Design review: a nanobody against a DUF5339 domain-containing protein from Enterobacterales

Target sequence: MKKLILACSLLAMSSSVFAGEMTDTCKKYVEEVDALIAKASETNDAAKQQMEALKTQMEQAKQQISAMPTEQQDPACKQGLDMMAQMKTSMGIK

Starting nanobody: QVQLVESGGGLVQAEGSLRLSCLVSGDSLGFLEIGWYRQAPGKQREFVARIFLFIFKDYADSVRGRFTISKDNSKKTLYLQMGSLQPEDTAVYYCRLSLLRDYWGQGTQVTVSS

Predicted starting complex, target first:
Amino acid sequence: MKKLILACSLLAMSSSVFAGEMTDTCKKYVEEVDALIAKASETNDAAKQQMEALKTQMEQAKQQISAMPTEQQDPACKQGLDMMAQMKTSMGIK
Amino acid sequence: QVQLVESGGGLVQAEGSLRLSCLVSGDSLGFLEIGWYRQAPGKQREFVARIFLFIFKDYADSVRGRFTISKDNSKKTLYLQMGSLQPEDTAVYYCRLSLLRDYWGQGTQVTVSS
Repeated sequence: MKKLILACSLLAMSSSVFAGEMTDTCKKYVEEVDALIAKASETNDAAKQQMEALKTQMEQAKQQISAMPTEQQDPACKQGLDMMAQMKTSMGIK
Repeated sequence: QVQLVESGGGLVQAEGSLRLSCLVSGDSLGFLEIGWYRQAPGKQREFVARIFLFIFKDYADSVRGRFTISKDNSKKTLYLQMGSLQPEDTAVYYCRLSLLRDYWGQGTQVTVSS
């Protein structure tokens, strides 16, 4: 029982290693999403629950990115950046 | 405002395939999360699949490997390709979009006969 508890604890606390493995393209993607969430929150200050859901989505996204081989990260995050830029343009966000 | 219109539902035999579409119209082309939920008679609405933060996909365990979610941004359309359909997949399927608030479509009926 002691060995199982220690192993589970160690696995659960390893998230910082994954954060250190993001490519620069994916770091930029995460920064742009965070900025978009912040701007959207200015227009809906009372929607605290929606804010927490968006933060949870970002943590899930970071985990999925860190689980990708590096060669897959840049194409995926570049696609995300392109889609976000198209969305900003069609919504008139500079 | 945003409007969501589902289509592509119908009657299909077990082990068959069906593709649902959800057309997004209105003031917003952007979404942080868009996906599919379903509600069978007498049951609560349940999650099926989503695309979140533009590019990431997630599926309910009951549909993983059988359903594929995708989108075409130029057509403003979300798709759900459903394969290996079973009678328990019978439900009204709803498109949901979340940006600052939730938007729901009217639903499209999928009926899977044995």

The site is largely helical. The nanobody's CDR2 covers much of it, with F52, L53, F54, I55 and F56 against target residues that include Y29, M58, A61, I65 and M83. Binder E33 and R50 hydrogen-bond to target Q57 and Q60, and the CDR3 backbone to target Q50. Numbering runs sequentially along each chain, not by an antibody scheme.

All structures and binding outcomes here are computed predictions, and none comes from an assay. Each round makes substitutions in the working design, the best nanobody so far, and is compared with it.

Round 1. L100F replaces a CDR3 leucine that lies against target A40 and bonds through its backbone to target Q50. The variant is likely on par with the working design, which stays. The ring keeps those contacts and reaches target M91, but binder L99 loses its backbone bond to target Q50, perhaps cancelling the gain.

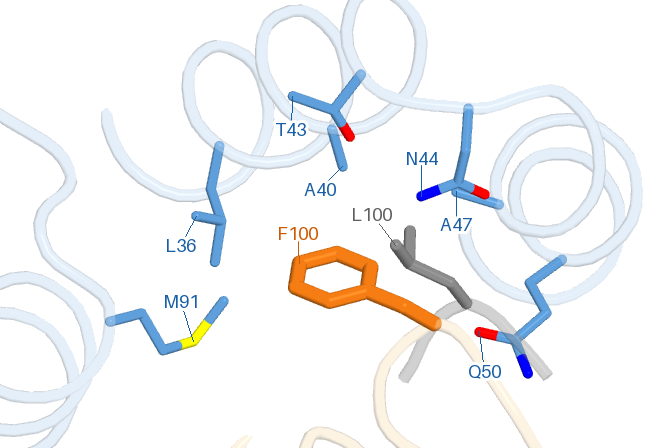
L100F near target A40, Q50 and M91, with the old side chain gray, the new one orange and target residues blue. The close-ups each come from a single predicted structure, whose polar contacts are dashed; a bond that most other predictions lack is treated as absent in the text.

Round 2. L100F is paired with L53M, at a leucine that touches target Q57 and M58 and makes a backbone bond to target Y29. Predicted binding is about as strong as in the working design, so neither is kept. The methionine trades target M58 for V33 and A61, while binder L99 again loses its bond.

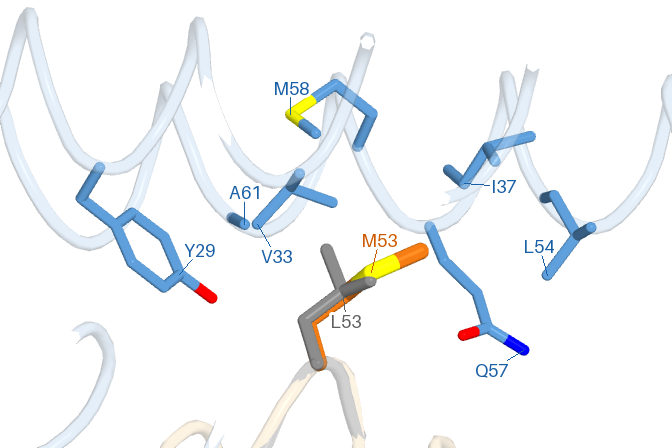
L53M among target Y29, V33, Q57, M58 and A61.

Round 3. S98A removes the hydroxyl from a serine that only grazes target Q50. The variant's modelled binding parallels the working design, and it is set aside. The alanine makes no lasting contact and binder L99 loses its backbone bond, suggesting that neither the hydroxyl nor that bond contributes much here.

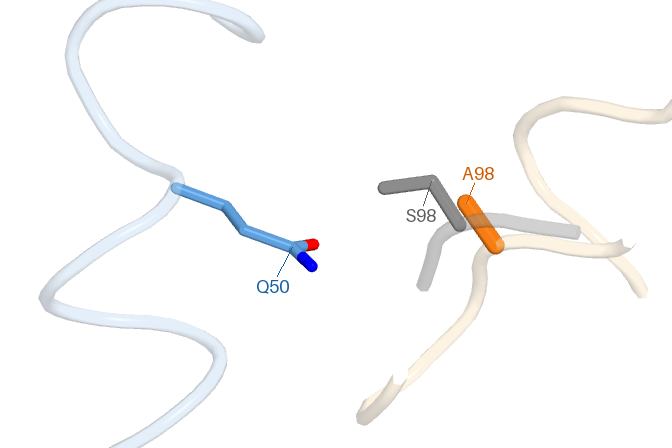
S98A beside target Q50.

Round 4. L32F enlarges a CDR1 leucine resting on target L54, and L53M replaces the leucine against target Q57 and M58. With both, the nanobody is expected to bind more tightly, and this becomes the working design. Binder F32 spans target L54 and M87, while binder M53 lies against target Y29, V33, M58 and A61. Fuller hydrophobic packing is a plausible reason, though this round cannot divide the credit.

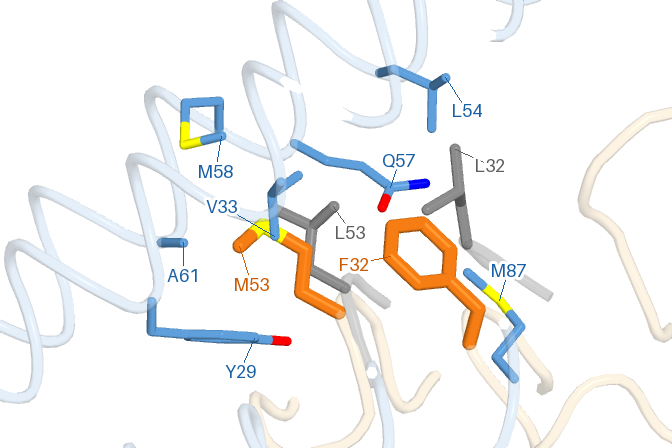
L32F and L53M with target Y29, V33, L54, M58 and M87.

Round 5. F32L takes away the ring touching target L54 and M87. The result is likely a poorer binder, so F32 stays. Leucine reaches only target L54, and binder M53 loses its packing against target Y29. This isolates a contribution from the phenylalanine, probably through its longer reach.

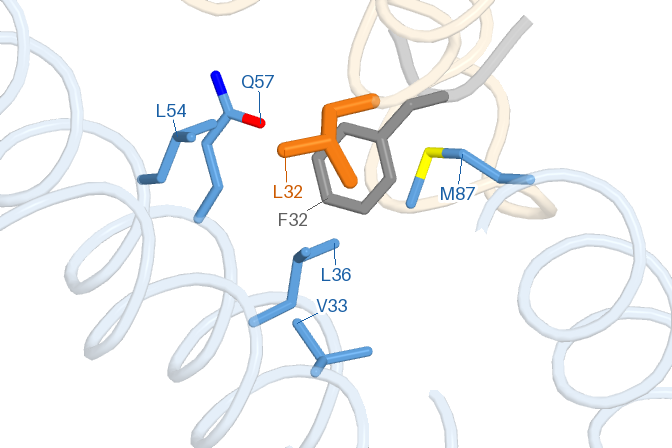
F32L near target L54 and M87.

Round 6. F54G strips the side chain from a CDR2 residue lying on target M83, M84 and M87. Predicted binding is stronger than in the working design, and the glycine is carried forward. It makes little contact itself, but binder F31 now settles against target Y29, V33 and L54. The old ring may have crowded CDR1, or glycine may let the loop bend more comfortably.

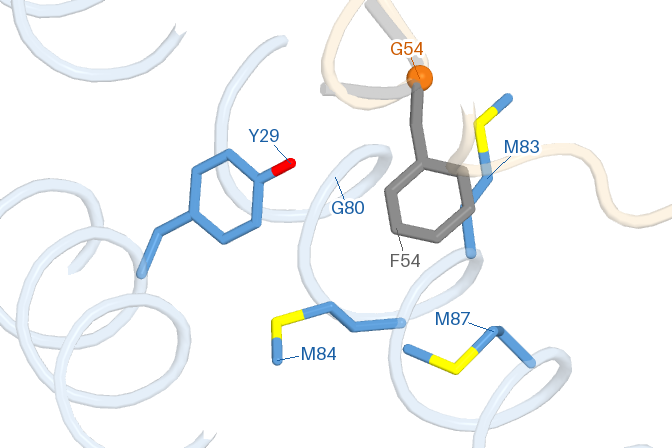
F54G near target Y29, M83, M84 and M87.

Round 7. M53A shortens the methionine nestled among target Y29, V33, L54, Q57, M58 and A61, and F56H replaces the ring on target A61, Q64 and I65. In the prediction this variant badly underperforms the working design and is dropped. No reliable bound arrangement emerges. Lost nonpolar packing is a reasonable guess, but either substitution could be responsible.

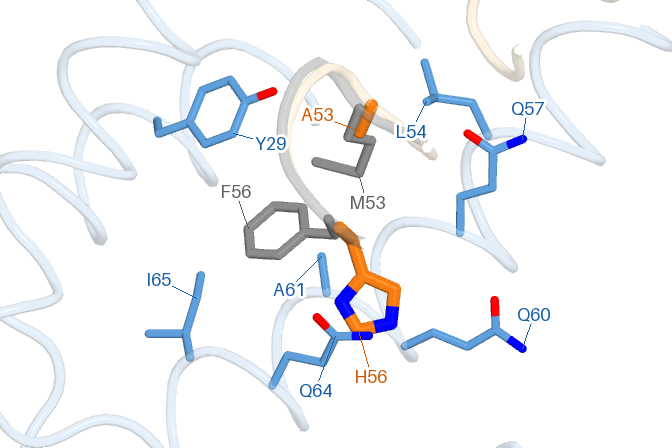
M53A and F56H, laid onto the earlier pose, with target Y29, L54, A61 and I65.

Round 8. F31Y adds a hydroxyl to a ring surrounded by target Y29, V33, L36, L54, M84 and M87. With it come S98R, at the edge of target Q50, and L100F, at a leucine now on target A46. The nanobody is expected to bind much less tightly, and none is kept. Its placement is too uncertain to read contacts from, although a hydroxyl could be costly in such greasy surroundings.

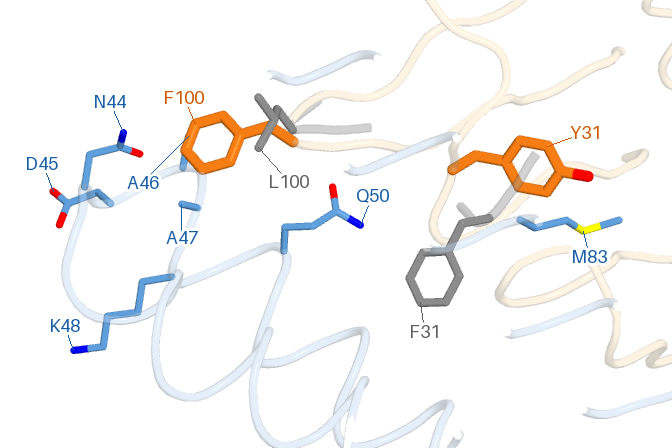
F31Y and L100F, laid onto the earlier pose, with target A46, A47, Q50 and M83.

Round 9. L29G removes a leucine that by now has no stable contact, and E33D shortens the glutamate bonded to target Q57. This is likely a poorer binder, and the working design stands. The aspartate only brushes target Q57, and binder F31 leaves target Y29, V33 and L54. The shorter acid may lack the necessary reach, though the glycine could share the blame.

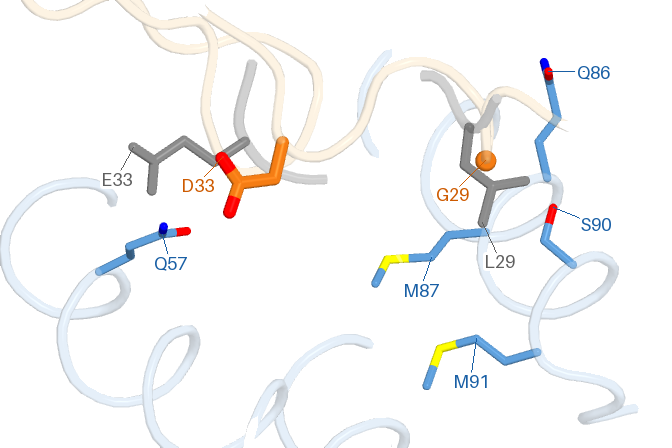
L29G and E33D with target Q57, Q86, M87 and S90.

Round 10. L29D puts an acid in place of that idle leucine, alongside S98R near target Q50 and L100F at target A46. Computed binding is far weaker than in the working design, so all are discarded. Binder R98 hydrogen-bonds to target Q50 and Q57, and binder F100 meets target A47, M51 and M91, but binder F31 loses part of its packing. The contacts do not explain so large a drop.

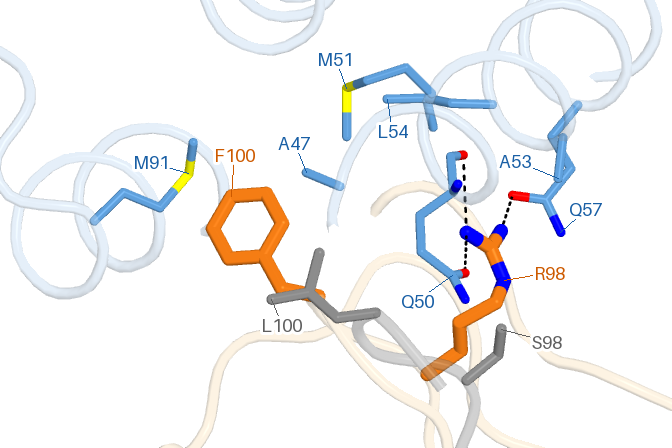
S98R and L100F with target A47, Q50, M51, Q57 and M91.

Round 11. L29D and L100F are combined with F31Y, at the ring in the hydrophobic patch around target V33 and L36. The variant's predicted binding falls far short of the working design, which stays. The nanobody shifts, binder Y31 rests only on target M83, and the bonds from binder E33 and R50 to target Q57 and Q60 disappear. The hydroxyl is again suspect, but it is not tested alone.

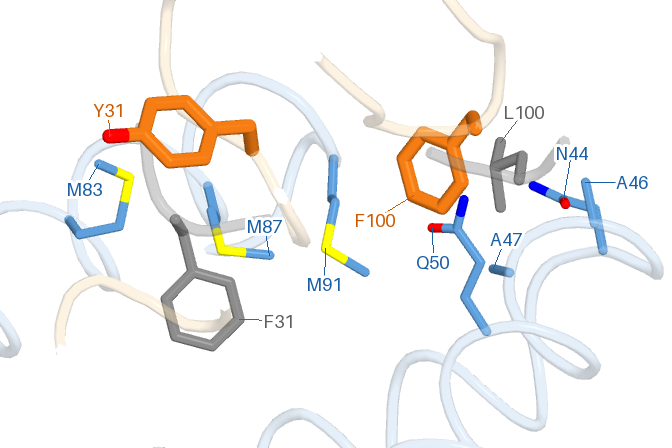
F31Y and L100F with target A47, Q50, M83 and M91.

Round 12. L99E charges a CDR3 position that lightly touches target Q50 and M91. With it, the nanobody is expected to bind much less tightly, and the leucine stays. The glutamate lies against target M87, while binder F32 loses target Q50 and M91. A carboxylate beside methionine probably gives up water without gaining a polar partner.

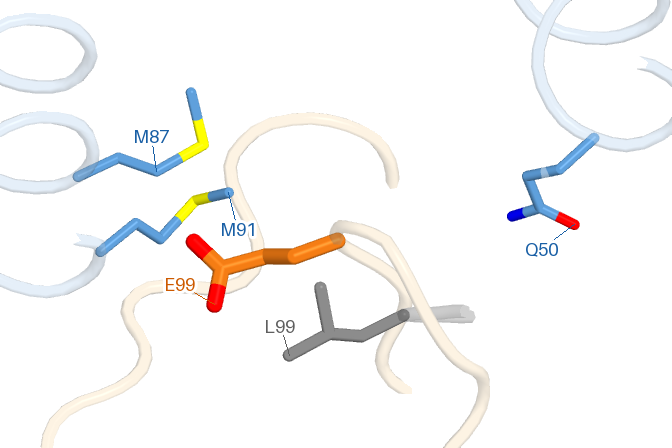
L99E near target Q50, M87 and M91.

Round 13. L29D replaces the idle leucine, S98R the serine skirting target Q50, and L99N the leucine near target Q50 and M91. This is likely a better binder, and it becomes the working design. In a shifted pose, binder D29 makes a backbone bond to target S90, and binder R98 bonds to target Q50. Binder F32 gains target A53, L54 and Q57 as binder F31 withdraws, while the asparagine makes only faint contact. Round 10 also contains L29D and S98R, so any benefit from them appears to depend on positions 99 and 100.

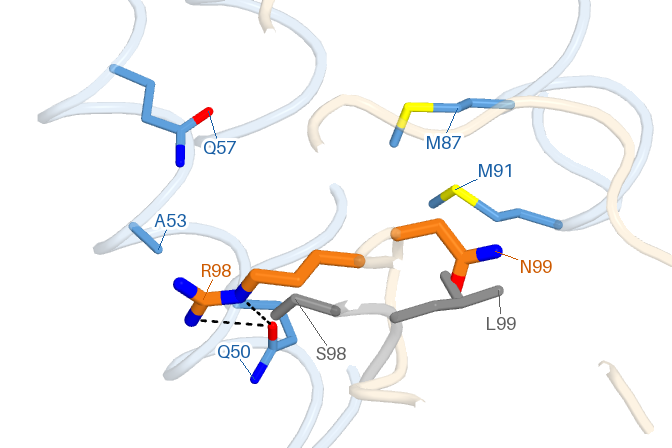
S98R and L99N with target Q50, Q57, M87 and M91.

Round 14. F52M replaces the ring on target Q57, Q60 and A61, and F56V the ring on target A61, Q64, I65 and M68. L100G removes a leucine now against target M51 and M91. Modelled binding is far weaker, and the working design is unchanged. The pose moves, the valine retains only target A61, and the glycine offers just a backbone bond to target Q50. Losing so much packing at once probably accounts for the result.

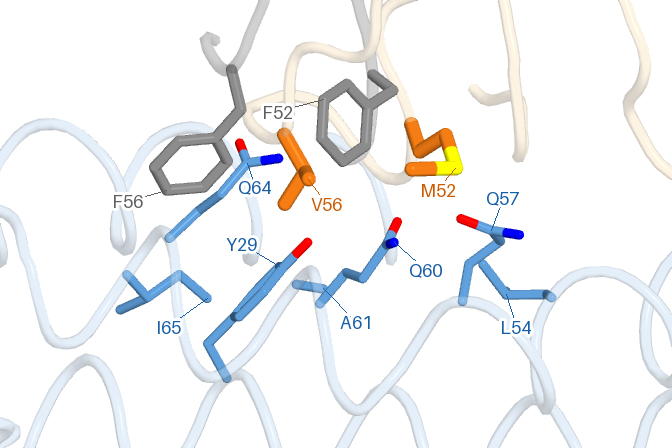
F52M and F56V with target L54, Q57, A61, Q64 and I65.

Round 15. F52Y adds a hydroxyl to the ring on target Q57, Q60 and A61. Its predicted binding parallels the working design, and it is not adopted. Tyrosine preserves the packing and bonds to target Q60 and Q64, but binder K57 loses its backbone bond to target Q64. The exchange may simply balance out.

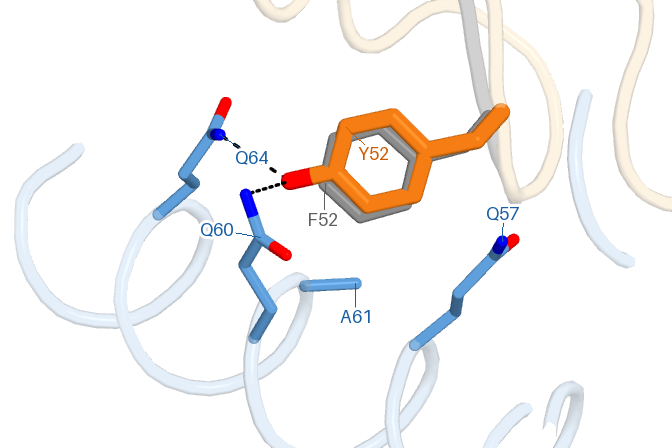
F52Y with target Q57, Q60, A61 and Q64.

Round 16. G30S alters a glycine close to target Q86 and M87, and F32I replaces the ring touching target Q50, A53, L54, Q57, M83 and M87. R98V removes the arginine bonded to target Q50. The nanobody is expected to bind much less tightly, so none is kept. No dependable pose is found. Losing the ring is a plausible cause, given round 5, but the effects cannot be separated.

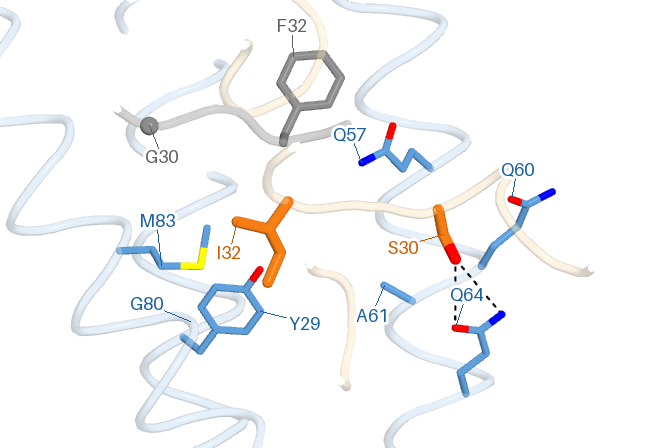
G30S and F32I with target Y29, Q57, A61 and M83.

Round 17. F52T shrinks the ring on target Q57, Q60 and A61, while N99L restores leucine at the fringe of target Q50, M51 and M87. The variant is likely a far poorer binder and is dropped. Threonine touches only target Q57. The leucine gains target M87 and M91, but binder F32 slips off target Q50, A53 and Q57. Either change could have unsettled the fit.

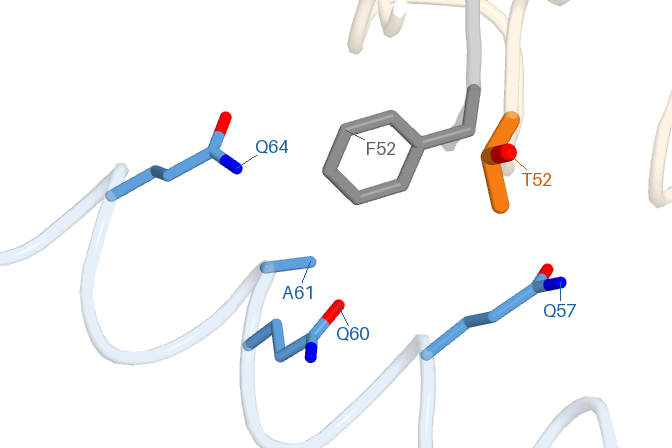
F52T with target Q57, Q60, A61 and Q64.

Round 18. D58Y replaces an aspartate bonded to target Q60, and R101A trims an arginine that just reaches target Q50. Predicted binding is far weaker than in the working design, which is retained. The tyrosine leans on target Q64 without the Q60 bond, and binder F32 again loses target Q50, A53 and Q57. The missing bond may matter, though R101A could also disturb CDR3.

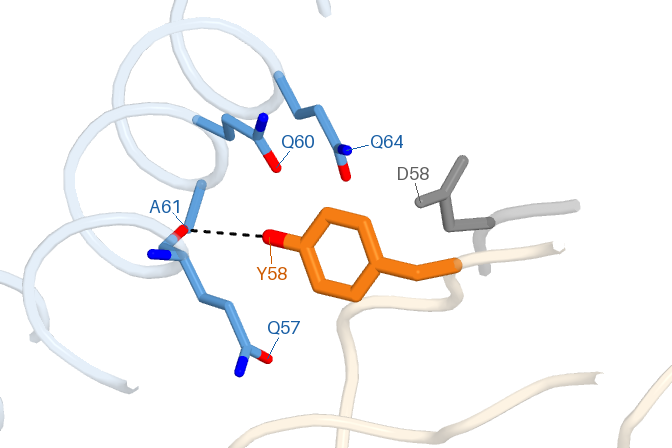
D58Y with target Q57, Q60, A61 and Q64.

The best design overall comes from round 13 and carries L29D, L32F, L53M, F54G, S98R and L99N. It is predicted to bind far better than the starting nanobody, with a confidently modelled interface.

Final nanobody: QVQLVESGGGLVQAEGSLRLSCLVSGDSDGFFEIGWYRQAPGKQREFVARIFMGIFKDYADSVRGRFTISKDNSKKTLYLQMGSLQPEDTAVYYCRLRNLRDYWGQGTQVTVSS

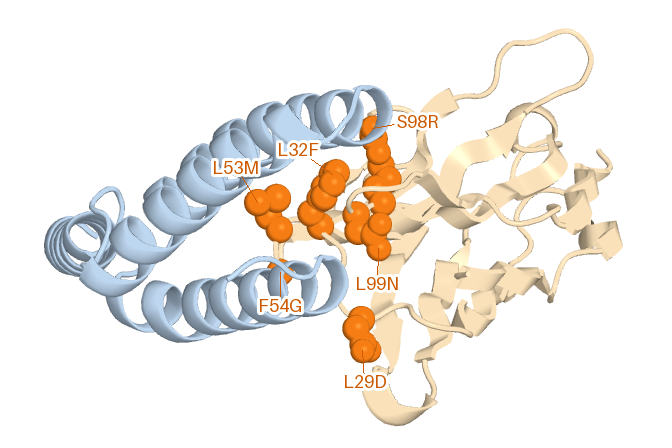
The final complex, with the target pale blue, the binder pale orange and side chains that differ from the start as orange spheres.

The predictions favor large nonpolar side chains at the core of this interface. Binder F32 spans target L54, M83 and M87, binder M53 fits by target V33, M58 and A61, and binder F56 covers target I65 and M68. Binder position 52 accepts phenylalanine or tyrosine, while glycine does better than phenylalanine at 54. Of these choices, single substitutions test only those at 32, 52 and 54.

Around that core, the favored design meets the target's glutamines with polar partners: binder E33 for target Q57, binder R50 and D58 for target Q60, and binder R98 for target Q50. Binder D29 and N99 have support only in combination with R98 and L100.

The clearest things to avoid are leucine at binder position 32 and glutamate at 99. Combinations containing F31Y, or smaller residues at 52, 53 or 56, also fare poorly. L100F adds contacts yet appears in no improved design, a reminder that the predictions favor a good fit across all the loops over extra contact at one position.